Client: How can a nanobody grip a helical surface where oily side chains lie among charged and polar ones, which need partners when they lose water? My target is a DUF6673 domain-containing protein.

Target: MRANVSGKKIDSIRVDTGVKKIEVNDEGETISLNFADQSFPARYFAMVDEFQAQQDVFRQEAEQLDREREEKKLSEYDHSRKVAAFNLKIHEFFKDRVDGLFGEGTCRKVFGDIVPSLDLYVDFINQLAPYFEKYSKERQKKLMQKYNPKRKGNV

Starting nanobody: QWQLVESGGGLVQAGGSLRLSCTASGFKLNLNDVGWYRQTAGNEREWVAFISSRGKTDYADSVEGRFTISRDNAKNTVYLQMNSLKPEDTAVYYCAASMIGTRYYIGAAYWGQGTPVTVSS

The two are predicted to dock like this:
């Protein structure tokens, strides 16, 4: 029974939203997987799909940087400036999708106050994927148990 | 989930052959450059072989002429055919796929969990 500030009883209704929390830093901050939210799995798969679709575009841009270095004989300094800008572009792409899925500030929780390299985003997605699969299966199992038809009598 | 899974390792006599496989799940491997690496206890991973997304290959001097890397994009798999095996080829073999990487740009890598190979004399 929950009471308000004055100590009086307040009627309440609670539903099981099925939210699963995963700790992402040493301070105990979490991200949430909400499988009762039907949009969450769709947004997760959209994020993965957008990464796959964008991979070829990013690779073509990296090949263009290679060609500029070779053909224009860019100094190591000038090439490094272009690579740094490209790394920020990739980071903003991933940050927007991760924060969009889990909420503003998620990348700061996961990676700290840095601009993470691409390999850290890959590591995060790979560590997250088993939990997504596990809890998606648990949700399906609970729903199947609710809607499993009763057997009608034997022949 | 984005995974690489190696298979095909095992125990083999010197002079024998093994074929290792590296299969991707959760992503298409055809856009990736792929390398095989090997590691013995207490040492850093040693590069063994490379195949680009376009099929260009390269090998470490210690295995050239004995090992062949190939890809089958329809099966989402890269192979390492290892012939004329020697006891010094004993190691855990890992595959890695480079994402977005080019000659002058280092992308990310997906790594497998490794498959052990033991070559007995």
């Amino acid at each position: 029974m929950r009471a308000n500030v004055s100590g009086k009883k307040i009627d309440s209704i609670r539903v099981d939203t099925g939210v699963k929390k995963i700790e992402v830093n040493d301070e105990g901050e979490t991200i949430s997987l909400n499988f009762a939210d039907q949009s969450f799995p769709a947004r997760y798969f959209a994020m993965v799909d957008e990464f796959q679709a964008q991979q070829d575009v990013f690779r073509q841009e990296a090949e263009q940087l290679d060609r500029e270095r070779e053909e224009k004989k860019l100094s190591e300094y000038d090439h490094s400036r272009k690579v740094a800008a490209f790394n920020l572009k990739i980071h903003e792409f991933f940050k927007d999708r991760v924060d969009g899925l889990f909420g503003e500030g998620t990348c700061r929780k996961v990676f700290g106050d840095i601009v993470p390299s691409l390999d850290l985003y890959v590591d995060f997605i790979n560590q997250l994927a088993p939990y997504f699969e596990k809890y998606s299966k648990e949700r399906q199992k609970k729903l199947m148990q609710k809607y499993n038809p009763k057997r009608k009598g034997n022949v | 989930q984005w995974q690489l899974v190696e298979s095909g390792g095992g125990l083999v006599q010197a002079g024998g052959s093994l074929r290792l496989s590296c299969t991707a799940s959760g992503f298409k491997l055809n856009l990736n450059d792929v390398g095989w690496y090997r590691q013995t206890a207490g040492n850093e991973r040693e590069w063994v072989a490379f195949i680009s997304s376009r099929g260009k290959t390269d090998y470490a001097d210690s295995v050239e002429g004995r090992f062949t890397i190939s890809r089958d994009n329809a099966k989402n798999t890269v192979y390492l055919q290892m012939n004329s095996l020697k006891p010094e080829d004993t190691a855990v073999y890992y595959c890695a796929a480079s994402m977005i990487g080019t000659r002058y740009y280092i992308g990310a890598a997906y790594w497998g969990q490794g498959t052990p190979v033991t070559v007995s004399s």

Consultant: It has to match both shape and chemistry. All structures and binding outcomes here are computed predictions, with no assay behind them. Numbering is sequential along each chain, not an antibody scheme. Each round modifies the best design so far, called the reference, and is compared with it.

Client: What does T102D do in the binder's CDR3 loop?

Consultant: It ranks far worse and is dropped. Thr102 rests against the target's Ala62 and Glu63 and hydrogen-bonds to Asp66. The variant cannot be placed reliably, but a carboxylate beside those acids would plausibly be repelled.

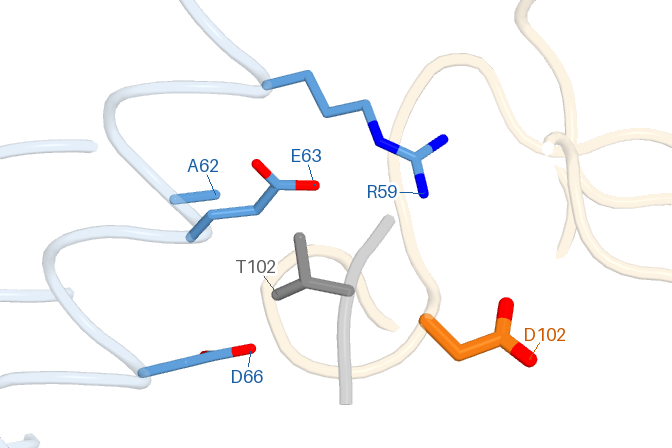
T102D overlaid on the earlier pose near target Glu63 and Asp66, with the old side chain gray, the new orange and target residues blue. Here and below, any dashes link polar atoms that lie close in one sampled model; some don't hold up in repeat predictions, and the text doesn't count them.

Client: What about N30S/N32L/A108G?

Consultant: The combination ranks better and becomes the reference. In CDR1, position 30 has no stable contact either way, while Leu32 trades a glancing touch on target Gln55 for packing against Val122. In CDR3, Gly108 replaces alanine's packing on target Leu118 and Asp119 with a hydrogen bond between its backbone and Asp119's. Binder Leu31 and Ser53 also gain hydrogen bonds to target Gln55. No single change can take the credit.

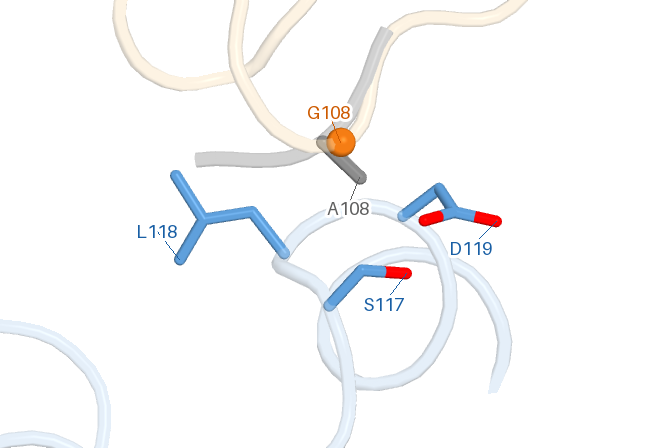
A108G beside target Ser117, Leu118 and Asp119, with the old binder overlaid on the new pose.

Client: And M99F/I100V/Y104S, all in CDR3?

Consultant: It ranks about the same, so the reference stays. Phe99 exchanges packing on target Leu118 and Val122 for Gln55 and Phe58, and Val100 lies against target Phe58 and Arg59. Ser104 loses tyrosine's packing but hydrogen-bonds to target Asp66. Gains and losses may cancel.

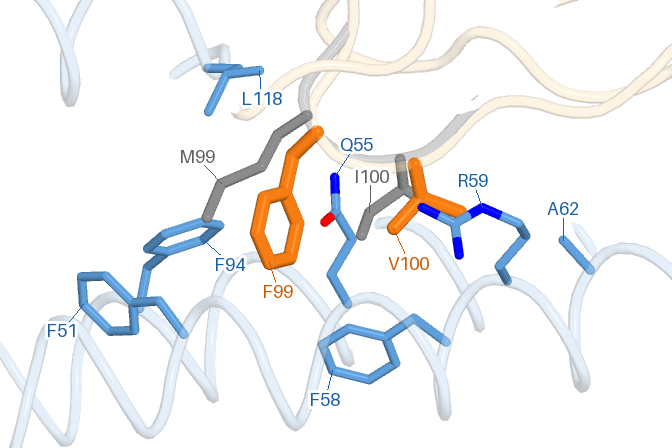
M99F/I100V among target Phe51, Gln55, Phe58 and Arg59.

Client: How does S53P/M99F/G108A fare?

Consultant: It comes out roughly level and is not kept. In CDR2, Pro53 leans on target Gln55 where serine made a hydrogen bond. Phe99 again meets the target's aromatic rings, while Ala108 loses the backbone bond to target Asp119, suggesting that bond is dispensable in this combination.

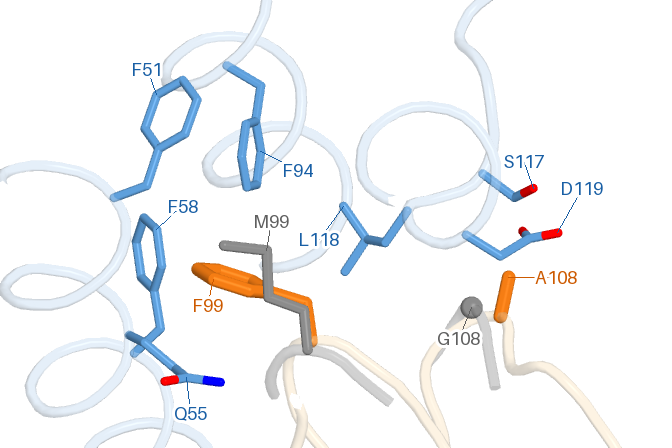
M99F/G108A with target Phe51, Phe58, Phe94 and Asp119.

Client: What happens with L32Y?

Consultant: The calculation disfavors it, so Leu32 stays. Both side chains touch target Val122, but binder Tyr110 loses its hydrogen bond to the backbone of target Asp119. The larger ring may disturb the fit nearby.

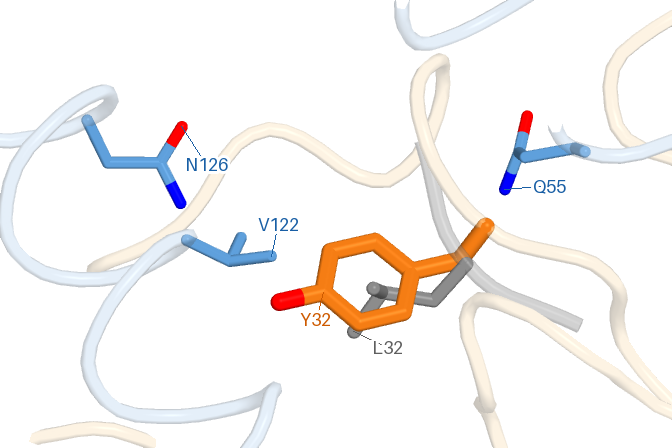
L32Y near target Gln55, Val122 and Asn126.

Client: And L32H/T102S/Y105E?

Consultant: That round ranks far worse and is discarded. In the reference, Leu32 meets target Val122, Thr102 bonds to target Asp66, and Tyr105 lies against target Ala62, Val83 and Phe86 while hydrogen-bonding to Asn87. The variant has no dependable pose. Putting a charge on that largely nonpolar patch could be costly, though the changes cannot be separated.

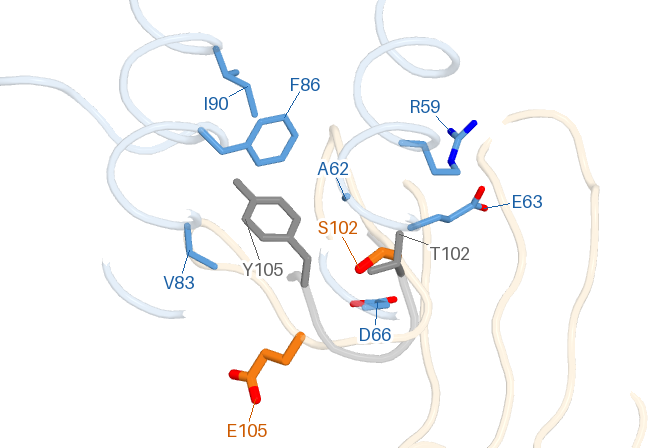
Y105E/T102S overlaid on the earlier pose near target Ala62, Asp66, Val83 and Phe86.

Client: What comes of S53A/G101L/Y105Q?

Consultant: It ranks worse, leaving the reference in place. Ala53 loses the hydrogen bond to target Gln55, Leu101 only grazes target Arg59, as glycine did, and Gln105 holds none of tyrosine's contacts. The pose shifts, and binder Arg103 and Tyr104 lose their backbone bonds to target Asp66, with Arg103 also losing its salt bridge to Glu70.

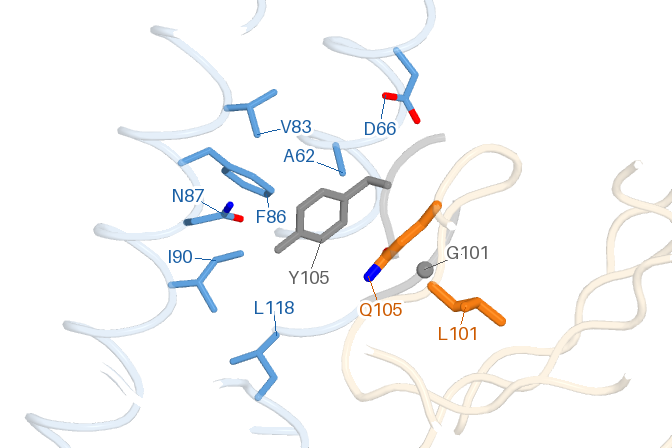
Y105Q/G101L with target Ala62, Asp66, Phe86 and Asn87.

Client: How about L31Y in CDR1?

Consultant: The ranking hardly moves, and leucine stays. Either residue touches target Gln52 and bonds to Gln55 through its own backbone, an interaction that needs no particular side chain.

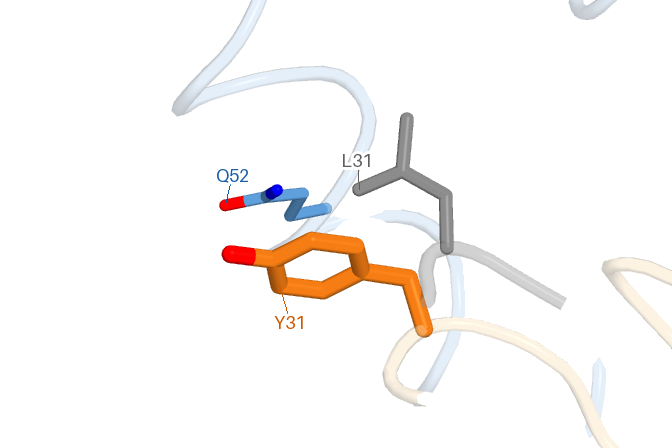
L31Y beside target Gln52.

Client: What does Y105F do?

Consultant: It is disfavored, so tyrosine remains. Removing the hydroxyl removes the hydrogen bond to target Asn87, and the ring also loses its steady packing. Binder Ile106 takes up contact with target Ala62 and Phe86 instead. The hydroxyl probably helps seat the ring.

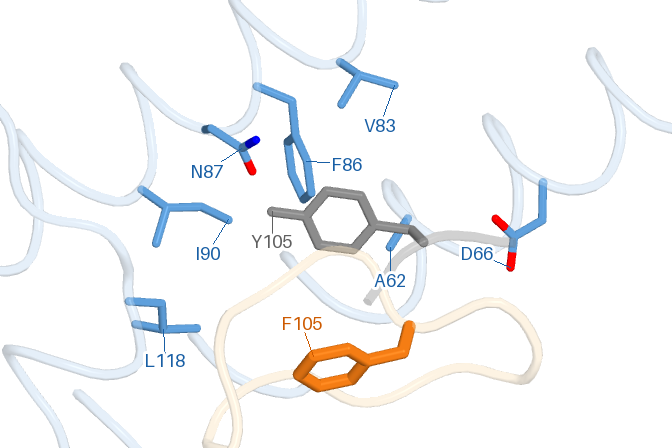
Y105F near target Ala62, Val83, Phe86 and Asn87.

Client: And I100V alone?

Consultant: The calculation favors it, making it the reference. Isoleucine touches target Gln55, Phe58 and Leu118, whereas valine keeps Phe58 and meets Arg59 and Ile90. Binder Gly26 gains a backbone bond to target Asn126, though binder Met99 loses some packing. The shorter branch may let the loop settle differently, a benefit perhaps masked earlier by M99F/Y104S.

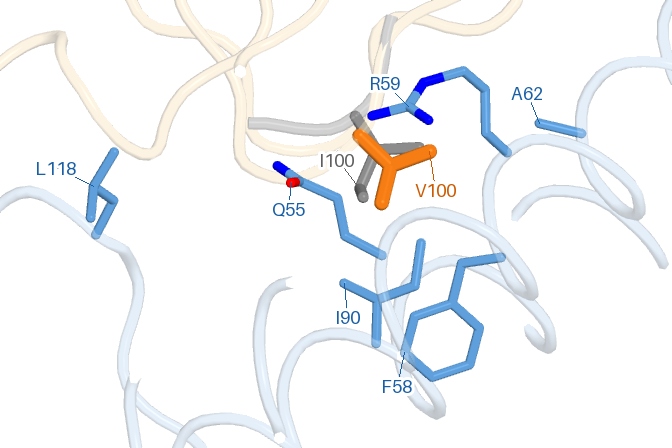
I100V among target Phe58, Arg59, Ile90 and Leu118.

Client: What about M99W?

Consultant: It ranks better and is carried forward. Methionine touches target Phe51, Ile90, His91 and Phe94. Tryptophan keeps all but His91 and adds Gln54, Gln55, Phe58, Phe93, Leu118 and Val122, preserving the backbone bond to Gln55. Its broad indole seems to fill this aromatic pocket more completely. In CDR2, Ser53 gains a hydrogen bond to target Arg59, and Lys56 a salt bridge to target Glu63.

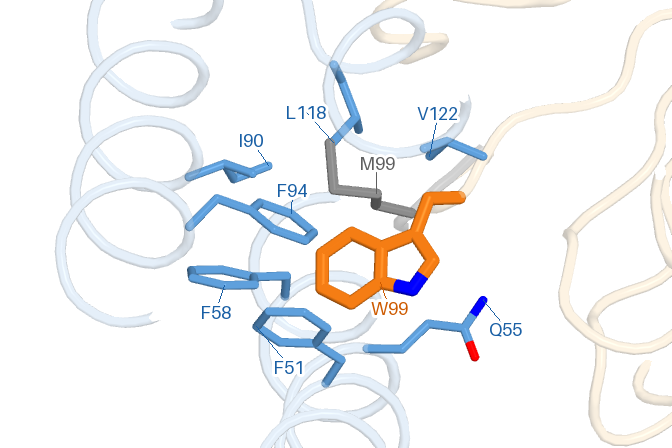
M99W among target Phe51, Phe58, Ile90, Phe94 and Leu118.

Client: How does L32S/Y104R/Y105D compare?

Consultant: It ranks far worse and is set aside. Position 32 makes only marginal contact either way. Arg104 merely brushes target Glu70, losing tyrosine's packing and hydrogen bonds along Asp66, Arg69 and Glu70, and Asp105 finds no steady partner. Losing both rings is a likely cause, although this round isolates neither.

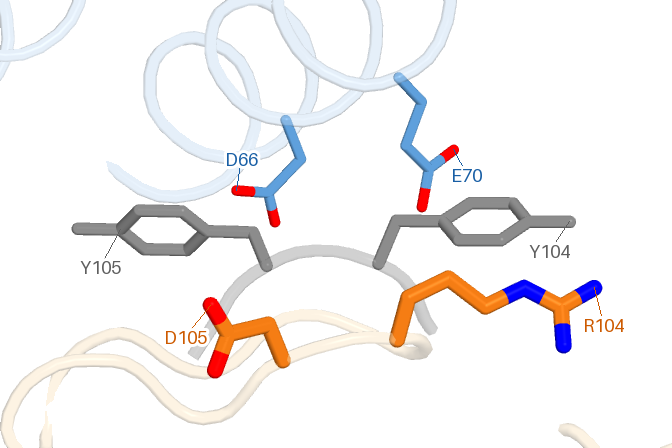
Y105D/Y104R near target Asp66 and Glu70, with the old binder overlaid on the new pose.

Client: And L31F?

Consultant: It is about even with the reference, which stands. The backbone bond to target Gln55 persists, again suggesting a tolerant position. Binder Gly26 loses its bond to target Asn126 without evident cost.

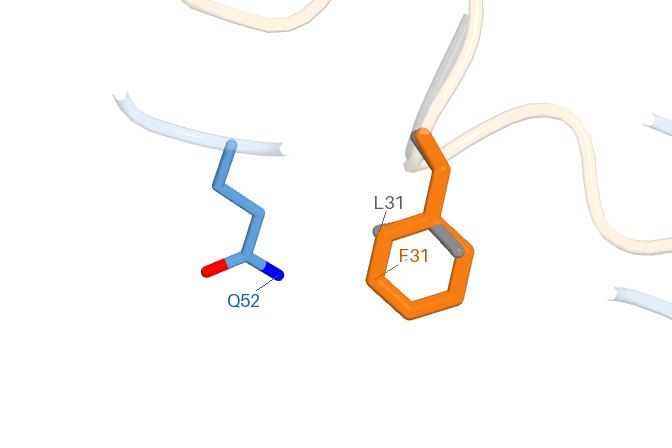
L31F beside target Gln52.

Client: What happens with G108H?

Consultant: The calculation strongly disfavors it, so glycine stays. Gly108 only skims target Leu118 and Asp119, while histidine presses against Ser117 and Asp119. Binder Trp2 and Leu32 gain packing too, and Gly26 loses its bond to target Asn126. These contacts do not explain so large a drop, though bulk here may strain the loop.

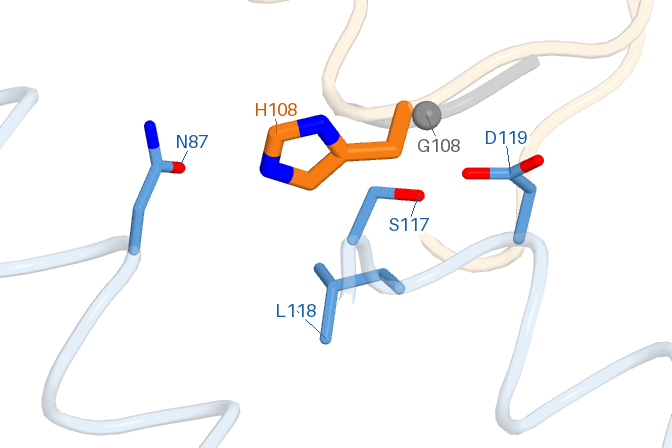
G108H near target Ser117, Leu118 and Asp119.

Client: And G108K?

Consultant: It also ranks far worse and is not kept. Lysine grazes target Asp119 without forming a salt bridge, and binder Gly26 again loses its bond. Since L31F tolerates that loss, limited room at position 108 is a more plausible explanation.

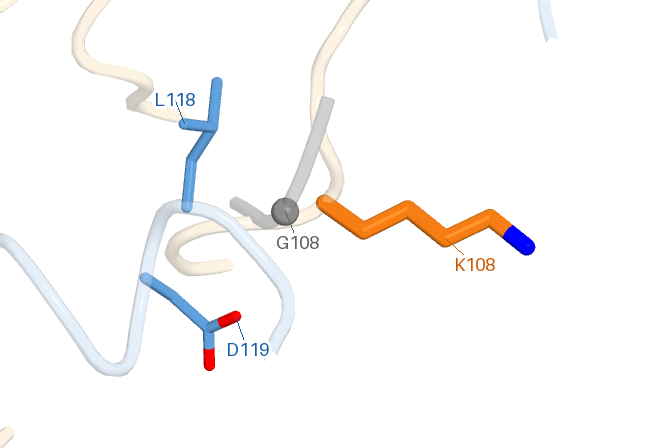
G108K beside target Leu118 and Asp119.

Client: Which design ranks best overall?

Consultant: The one carrying N30S/N32L/M99W/I100V/A108G. It ranks far better than the start, and its interface is predicted with confidence.

Final nanobody: QWQLVESGGGLVQAGGSLRLSCTASGFKLSLLDVGWYRQTAGNEREWVAFISSRGKTDYADSVEGRFTISRDNAKNTVYLQMNSLKPEDTAVYYCAASWVGTRYYIGGAYWGQGTPVTVSS

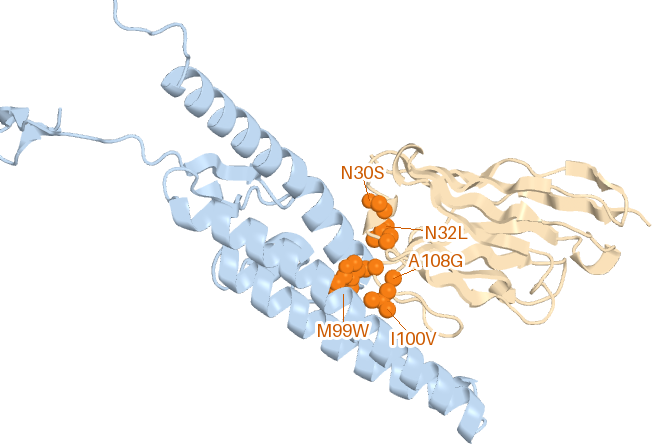
The final complex, with the target pale blue, the binder pale orange and side chains that differ from the start as orange spheres.

Client: So what does this target want from a binder?

Consultant: The predictions favor an interface carried by CDR3. Trp99 supplies a large aromatic for the target's phenylalanine-rich pocket, with a compact, nonpolar Val100 beside it. Tyr105 provides both a ring for target Val83 and Phe86 and a hydroxyl for Asn87. Neutral Thr102, together with Arg103 and Tyr104, engages the target's acidic Asp66 and Glu70. Around this core, binder Asp33, Arg54 and Lys56 pair with target Arg59, Asp56 and Glu63 respectively, though no round changes those residues.

Binder position 31 accepts leucine or an aromatic, whereas 108 is best kept small. The predictions argue against aspartate at 102, tyrosine at 32, histidine or lysine at 108, and giving up Tyr105, even for phenylalanine.